The target was biphenyl 2,3-dioxygenase from Chloroflexota, possibly a single domain of it.

Target sequence: MSEFVKVATLDQIPAGGAKLVEIDDVRVALFNVEGQIYAIEDVCTHDGGPLVEGEIVNGHEVICPRHGARFDIRTGAALSLPAFEPTNTYAVRIEGQDVLLESPY

Starting antibody Fv (numbered sequentially along each chain, with H: marking heavy-chain residues, L: light-chain residues and no prefix the target's): VH: EVHLVESGGALVKPGGSLKLSCAASGFFFVAKAMSWVRQTPDKRLEWVATILAGGSKTYYPDSVKGQFTISRDNAKNTLYLQMSSLKSEDTAMYYCSIRLSREEYYWGQGTSVTVSS VL: DVLMTQTPLSLPVSLGDQASISCKSSQSLDDDDGSNNLEWYLQKPGQSPKLLVYKISNLASGVPDRFSGSGSGTDFTLKISRVEAEDLGTYYCFQRLKKSRAFGGGTKLEIK

Predicted structure:
Amino acid sequence: MSEFVKVATLDQIPAGGAKLVEIDDVRVALFNVEGQIYAIEDVCTHDGGPLVEGEIVNGHEVICPRHGARFDIRTGAALSLPAFEPTNTYAVRIEGQDVLLESPY
Amino acid sequence: EVHLVESGGALVKPGGSLKLSCAASGFFFVAKAMSWVRQTPDKRLEWVATILAGGSKTYYPDSVKGQFTISRDNAKNTLYLQMSSLKSEDTAMYYCSIRLSREEYYWGQGTSVTVSS
Amino acid sequence: DVLMTQTPLSLPVSLGDQASISCKSSQSLDDDDGSNNLEWYLQKPGQSPKLLVYKISNLASGVPDRFSGSGSGTDFTLKISRVEAEDLGTYYCFQRLKKSRAFGGGTKLEIK
Repeated sequence: MSEFVKVATLDQIPAGGAKLVEIDDVRVALFNVEGQIYAIEDVCTHDGGPLVEGEIVNGHEVICPRHGARFDIRTGAALSLPAFEPTNTYAVRIEGQDVLLESPY
Repeated sequence: EVHLVESGGALVKPGGSLKLSCAASGFFFVAKAMSWVRQTPDKRLEWVATILAGGSKTYYPDSVKGQFTISRDNAKNTLYLQMSSLKSEDTAMYYCSIRLSREEYYWGQGTSVTVSS
Repeated sequence: DVLMTQTPLSLPVSLGDQASISCKSSQSLDDDDGSNNLEWYLQKPGQSPKLLVYKISNLASGVPDRFSGSGSGTDFTLKISRVEAEDLGTYYCFQRLKKSRAFGGGTKLEIK
């Protein structure tokens, strides 16, 4: 059973934008990819770098700012070395203007 | 299988310093928040520090803020607790802990710290 | 910091009795999103604490239905409808409110 909690509003995450949220000791990066909100854990699986601060390339990929590993924002998949493990993803629901995030716990 | 192994506990005199270690395995260490919890001789449980994934943020209760420092070495899968200015009330069994999910909460076996003249 | 006051500190019972343990917080544990992460743990001698109840009233996997949690705001209760020998040990409430964590002082459930 998944519990969803409000973490943001849509206007806080414009198209192509990102927002960091924190819930239950987990840092989650929210990304707006062509009008859809995706959530991945804000952790590069190589060294823990903050993905929310990374450059977005190809519309849906984020580059870890520390050593340049790329991750697919939509799936969490590691797309290039030095990372090869995916980062966690979380389900997102939109209710009106509210962005709801699957609770990590 | 999750394993947490604490070490570095000792008998120290008041005012002394000590660094505890916690070797972790069986989960993706860099991606997880970790905590230190202590149990005093009268069986009270006290949370003493949390460090978020990657080392991005640390949190402490007021009782140990400025006295304890939690840190992590993600390359070695090791969590640390640096303790300074130790007092008799810091005498306890110190555990590292990890919460992987709602019901998956793991503690190590603990390492004993005694602060005594 | 949020203080957690747990009563009683010692609870002697006979097997088959109902037991009730109270936990009160110094401020509301309701988070801004309406959630409340009040938990109950049982620690048996020589073991680490084990989760019994999460989010006030939800039983963890494998916990018998003779346990129940209730409460809101600042006042919380754990009840055991018919105490069995395996229930003996020390019970702790635990709160997670944003960046704060605290245990109650513990309640030792023991035979009279």

All structures and binding outcomes described here were computed, and none was measured in the laboratory.

The first design combined H:Val30→Ile in CDR-H1 with L:Ser35→Gln in CDR-L1. The valine had rested against Asp47, while the serine had only grazed Glu3. The pair brought a predicted gain and became the incumbent. H:Ile30 reached Gly48 as well as Asp47, and L:Gln35 lay against Val5, which L:Asp33 no longer touched. H:Tyr59 also settled against Glu22. Both new side chains were longer and probably covered more surface, although the benefit could not be assigned to either alone.

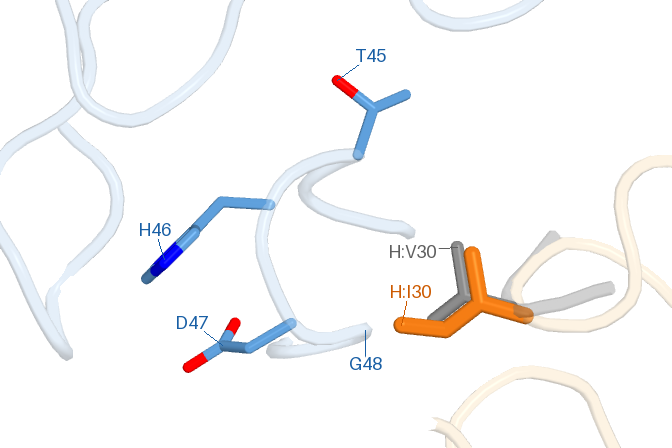
H:Val30→Ile beside the target's Thr45, His46, Asp47 and Gly48, with the old side chain in gray, the new one in orange and target residues in blue. Dashes in these pictures mark polar contacts in a single prediction; the text follows the consensus of the predictions, so the two can differ.

Next, H:Ile30→Asn was paired with H:Arg102→Ala in CDR-H3. The isoleucine had covered Asp47 and Gly48, and the arginine had lain against Tyr105, the target's last residue, while hydrogen bonding to its backbone. A large predicted loss followed, and the incumbent stayed. The antibody could no longer be placed on the target with confidence. Making one contact polar while cutting the other back to a methyl group may have weakened separate anchors at once.

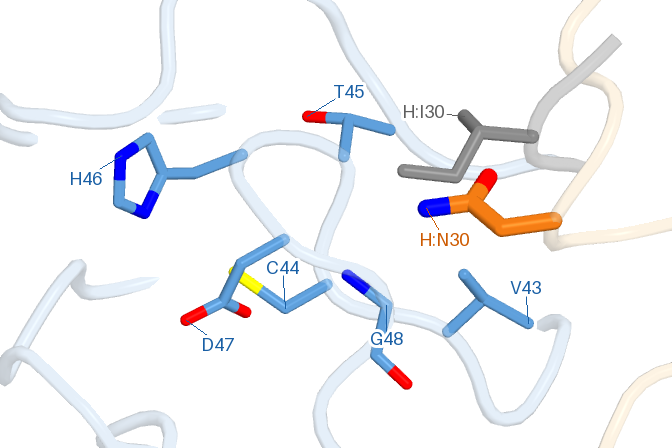
H:Ile30→Asn beside the target loop running from Val43 to Gly48.

The third design made the substitution H:Glu103→Ser, at a CDR-H3 position with no lasting contact with the target. It yielded a predicted gain and took over as the incumbent. The serine made no lasting contact either. Elsewhere, L:Gln35 moved from Val5 to Ile23, L:Lys55 stopped resting on Glu3, and L:Arg96 lost its salt bridge to Asp24. These shifts did not explain the gain. One possibility was that removing a negative charge eased longer-range repulsion from this acidic face of the target.

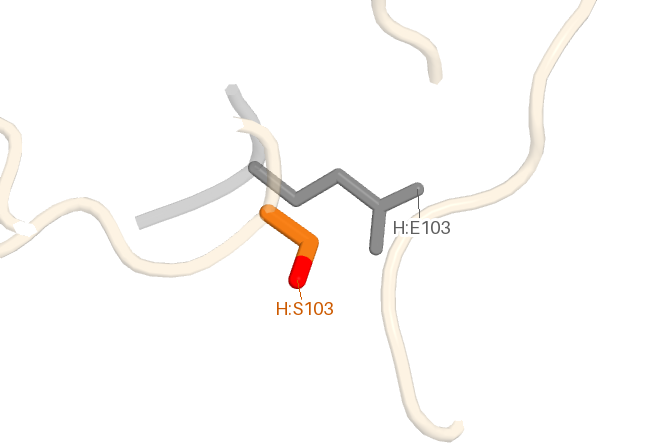
H:Glu103→Ser, with no target residue near enough to be drawn.

H:Arg99→Trp exchanged a CDR-H3 side chain that had been in contact with Tyr105. The predicted loss was large, so the arginine was retained. Tryptophan hardly reached the tyrosine, even though aromatic rings often stack well. A rigid, neutral indole probably fitted less easily than a flexible, positively charged chain in a spot close to Asp24.

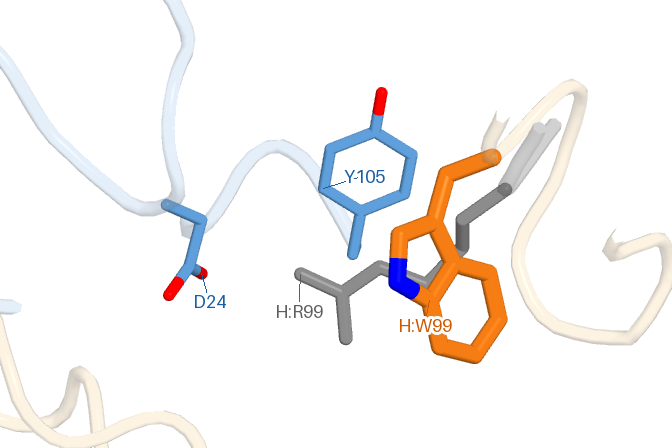
H:Arg99→Trp near Asp24 and Tyr105.

In the same loop, H:Ser101→Val altered a residue that only brushed Tyr105. This design gave a predicted loss and was set aside. Valine brushed the tyrosine just as lightly, so the contacts offered no explanation. Its branched, nonpolar side chain may have suited the loop's shape or exposure less well.

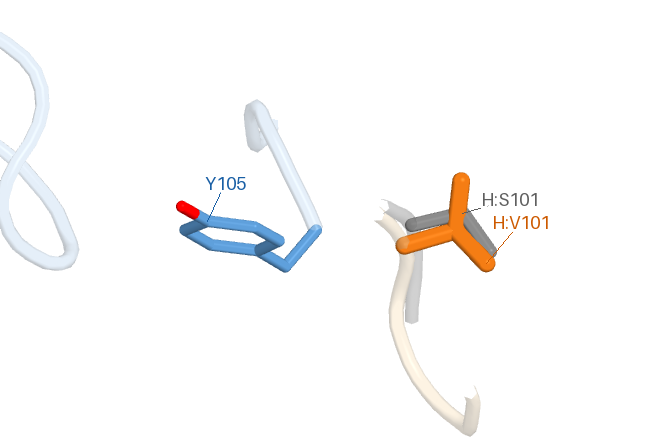
H:Ser101→Val near Tyr105.

The sixth design returned to CDR-L1 with L:Gln35→His, where the glutamine had been resting on Ile23. The prediction was essentially unchanged, and the incumbent held. Histidine leaned on Val5 instead, while new hydrogen bonds ran from L:Asn37 to Asp24 and from L:Lys55 to the Tyr105 backbone. The position apparently accepted either polar, largely uncharged side chain, and extra hydrogen bonds did not automatically make a better model.

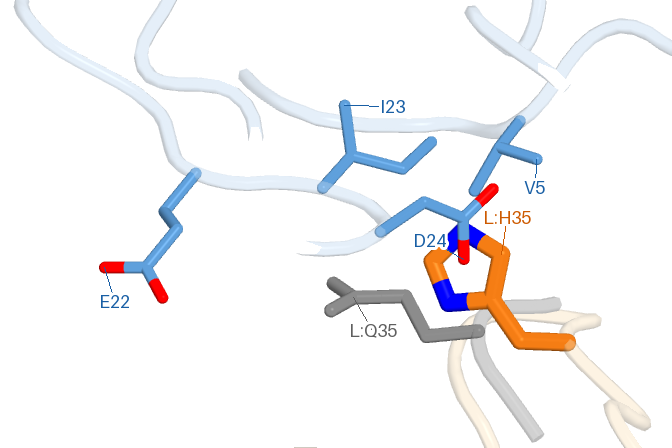
L:Gln35→His among Val5, Glu22, Ile23 and Asp24.

H:Phe28→Asn replaced a CDR-H1 ring that had lain across Thr45 and Glu85. The outcome was a predicted loss, and phenylalanine stayed. Asparagine left Thr45 and made only glancing contact with Glu85. Polar residues also present carbon surface, which the broad ring had probably covered better than a small amide could.

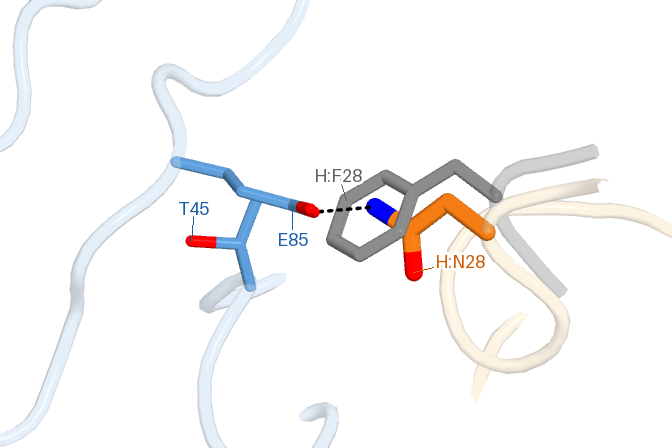
H:Phe28→Asn beside Thr45 and Glu85.

With H:Leu100→Val, the eighth design shortened a CDR-H3 residue that had scarcely touched Tyr105. Neither a predicted gain nor a loss emerged, so the incumbent remained. Valine was equally peripheral, and H:Arg102 lost a hydrogen bond that it made to the Met1 backbone in the incumbent. Neither that bond nor the leucine's extra length seemed to matter much.

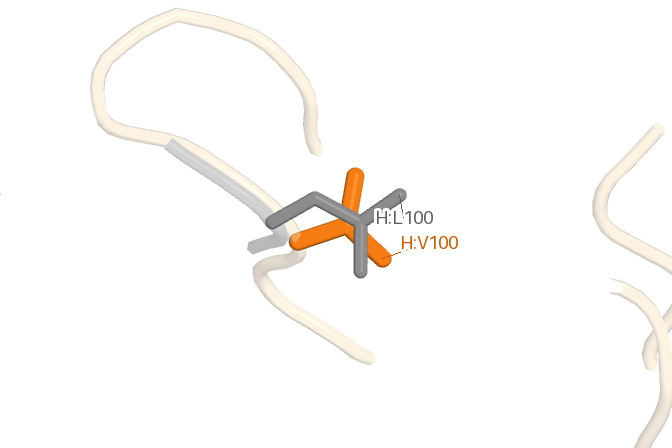
H:Leu100→Val, with no target residue within drawing distance.

H:Arg99→Lys revisited the arginine that lay against Tyr105. This came out level with the incumbent in the prediction and was not carried forward. Lysine kept the tyrosine contact and formed a salt bridge with Asp24, while the bond from H:Arg102 to Met1 again disappeared. Taken with the tryptophan result, this suggested that the position needed a long, flexible cation, and that either arginine or lysine would serve.

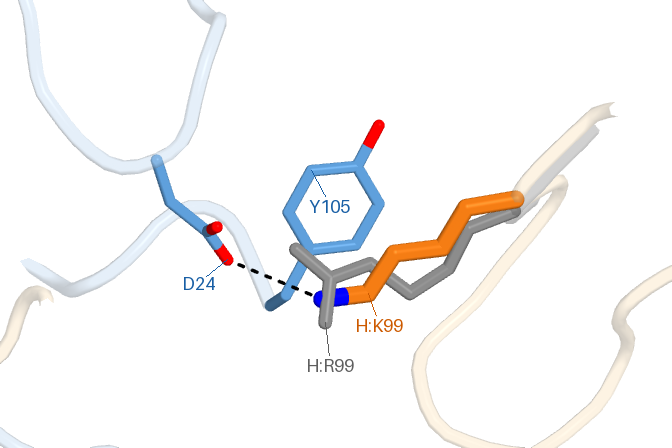
H:Arg99→Lys near Asp24 and Tyr105.

The tenth design tested H:Arg102→Lys on its own. In the incumbent, this arginine touched Tyr105 and hydrogen bonded to the backbone of Met1. Predicted binding stayed about where it was, and so did the incumbent. Lysine gave up the hydrogen bond but still rested on the tyrosine. What the two residues shared, a long carbon chain with a positive tip, was probably more important than that bond.

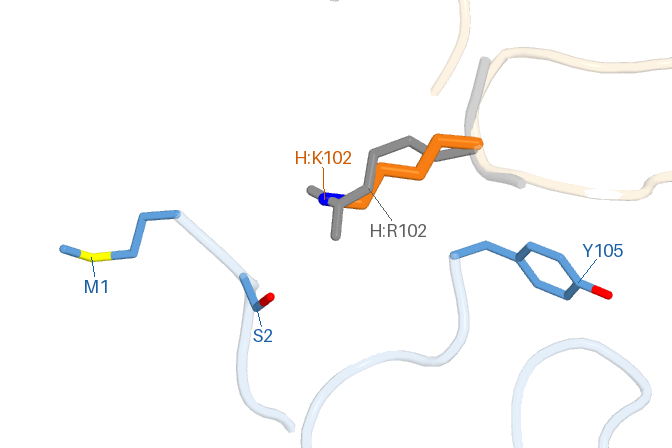
H:Arg102→Lys near Met1, Ser2 and Tyr105.

Then H:Ile30→Val and H:Arg102→Pro were made together, changing the residue over Asp47 and Gly48 and the residue touching Met1 and Tyr105. The design suffered a large predicted loss and was dropped. No reliable bound arrangement was found. Valine had been compatible with the starting complex, so suspicion fell on proline, which removes both the long charged chain and a backbone NH and restricts the loop. Proline was not tested alone, however, so this remained an inference.

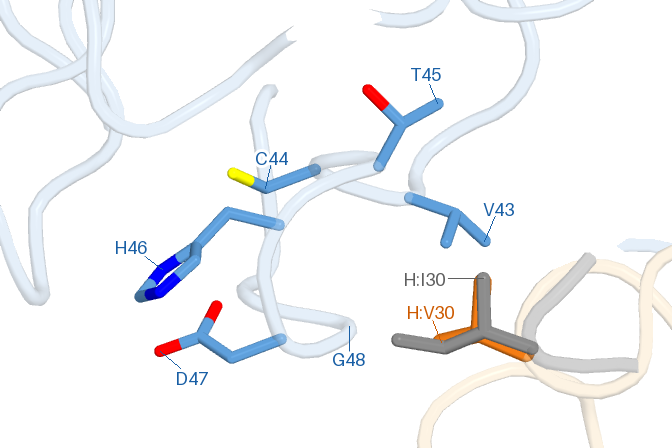
H:Ile30→Val beside the target stretch from Val43 to Gly48.

In CDR-L3, L:Arg101→Asn replaced a salt-bridge partner of Asp25. A predicted loss left the incumbent in place. Asparagine found no stable contact with the target, and L:Gln35 slipped away from Ile23. The shorter, neutral side chain evidently lacked the reach and charge to engage the aspartate.

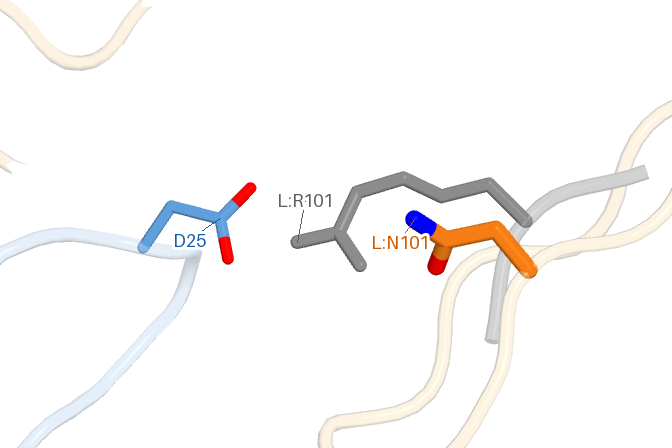
L:Arg101→Asn near Asp25.

L:Gln35→Glu put a charge on the side chain that had rested against Ile23, while hardly changing its shape. It produced a predicted loss, and glutamine was kept. The glutamate touched Val5 but sat close to Glu3 and Asp24, both negative like itself. Salt bridges from H:Arg99 and L:Arg96 to Asp24 appeared without rescuing the design. Since histidine had also moved to Val5 at no apparent cost, repulsion was a likelier cause than the move.

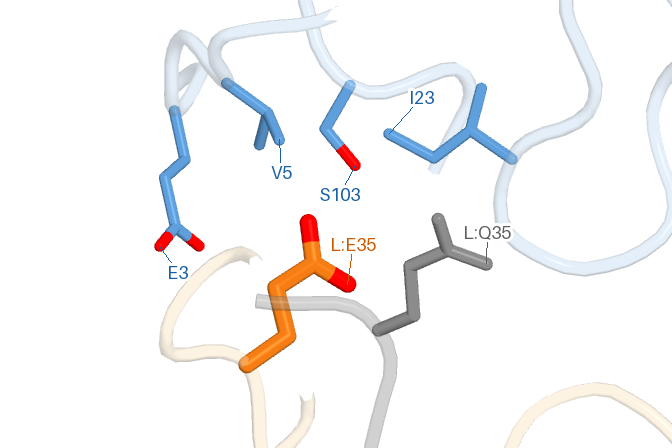
L:Gln35→Glu near Glu3, Val5, Ile23 and the target's Ser103, with the old binder laid onto the new pose.

The fourteenth design, L:Arg96→Glu, reversed the charge of a CDR-L3 residue that formed a salt bridge with Asp25 in the incumbent. Here the predicted loss was large, and the substitution was discarded. The new carboxylate lay near that of Asp25. L:Lys99 picked up a salt bridge to Glu22, while H:Arg102 lost its bond to Met1. Turning an attraction into a repulsion probably accounted for most of the damage.

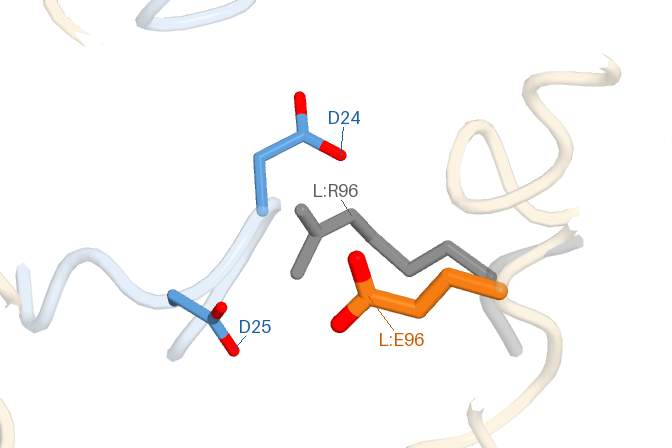
L:Arg96→Glu near Asp24 and Asp25.

H:Ala31→Met lengthened a CDR-H1 residue that had barely reached Glu41. The result was a large predicted gain, making this design the incumbent. Methionine nestled against Glu41, Val43, Thr87 and Asn88. H:Arg99 gained a salt bridge to Asp24 and a hydrogen bond to its backbone, and L:Lys55 bonded to the Tyr105 backbone, while H:Ser56 no longer pressed against Arg27. The flexible, nonpolar chain most likely filled space that alanine had left empty, and may have steadied the wider interface.

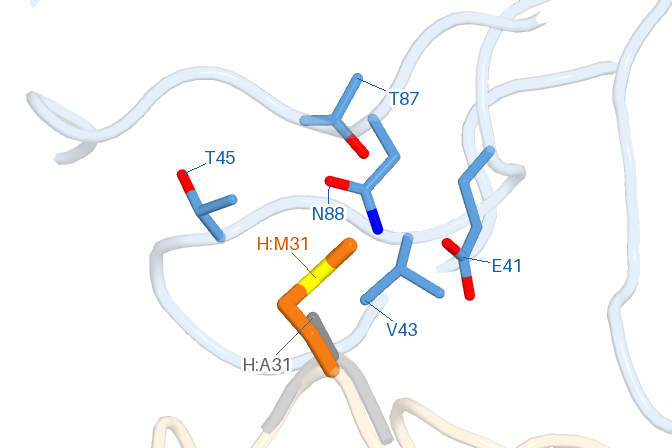
H:Ala31→Met among Glu41, Val43, Thr45, Thr87 and Asn88.

That design was the best overall. It carried H:Val30→Ile, H:Ala31→Met, H:Glu103→Ser and L:Ser35→Gln, and showed a large predicted gain over the start, with a confidently modelled interface.

Final sequence: VH: EVHLVESGGALVKPGGSLKLSCAASGFFFIMKAMSWVRQTPDKRLEWVATILAGGSKTYYPDSVKGQFTISRDNAKNTLYLQMSSLKSEDTAMYYCSIRLSRSEYYWGQGTSVTVSS VL: DVLMTQTPLSLPVSLGDQASISCKSSQSLDDDDGQNNLEWYLQKPGQSPKLLVYKISNLASGVPDRFSGSGSGTDFTLKISRVEAEDLGTYYCFQRLKKSRAFGGGTKLEIK

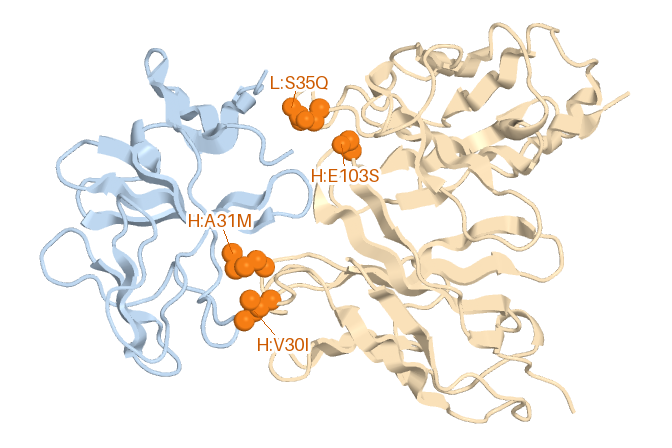
The whole final complex, with the target in pale blue, the binder in pale orange and the side chains that differ from the start as orange spheres.

For this target, the predictions favored nonpolar bulk in CDR-H1: an aromatic ring at H:28 over Thr45 and Glu85, methionine at H:31 against Glu41, Val43, Thr87 and Asn88, and, less certainly, isoleucine at H:30 over Thr45, Asp47 and Gly48. They also favored long, positive side chains elsewhere, with arginines at L:96 and L:101 facing the Asp24–Asp25 loop and arginine or lysine at H:99 and H:102 against Tyr105. H:Leu52, H:Ser56, H:Lys57 and H:Tyr59 covered the patch around Glu22, Asp25 and Arg27, but were never varied.

The models disfavored glutamate at L:35, L:96 and H:103, a small amide at H:28 or L:101, tryptophan at H:99 and valine at H:101. Alanine or proline at H:102 also looked risky, although each was tried only alongside a substitution at H:30. Overall, the predictions favored a binder that filled the space beside CDR-H1 and met the target's acidic surface with positive charge.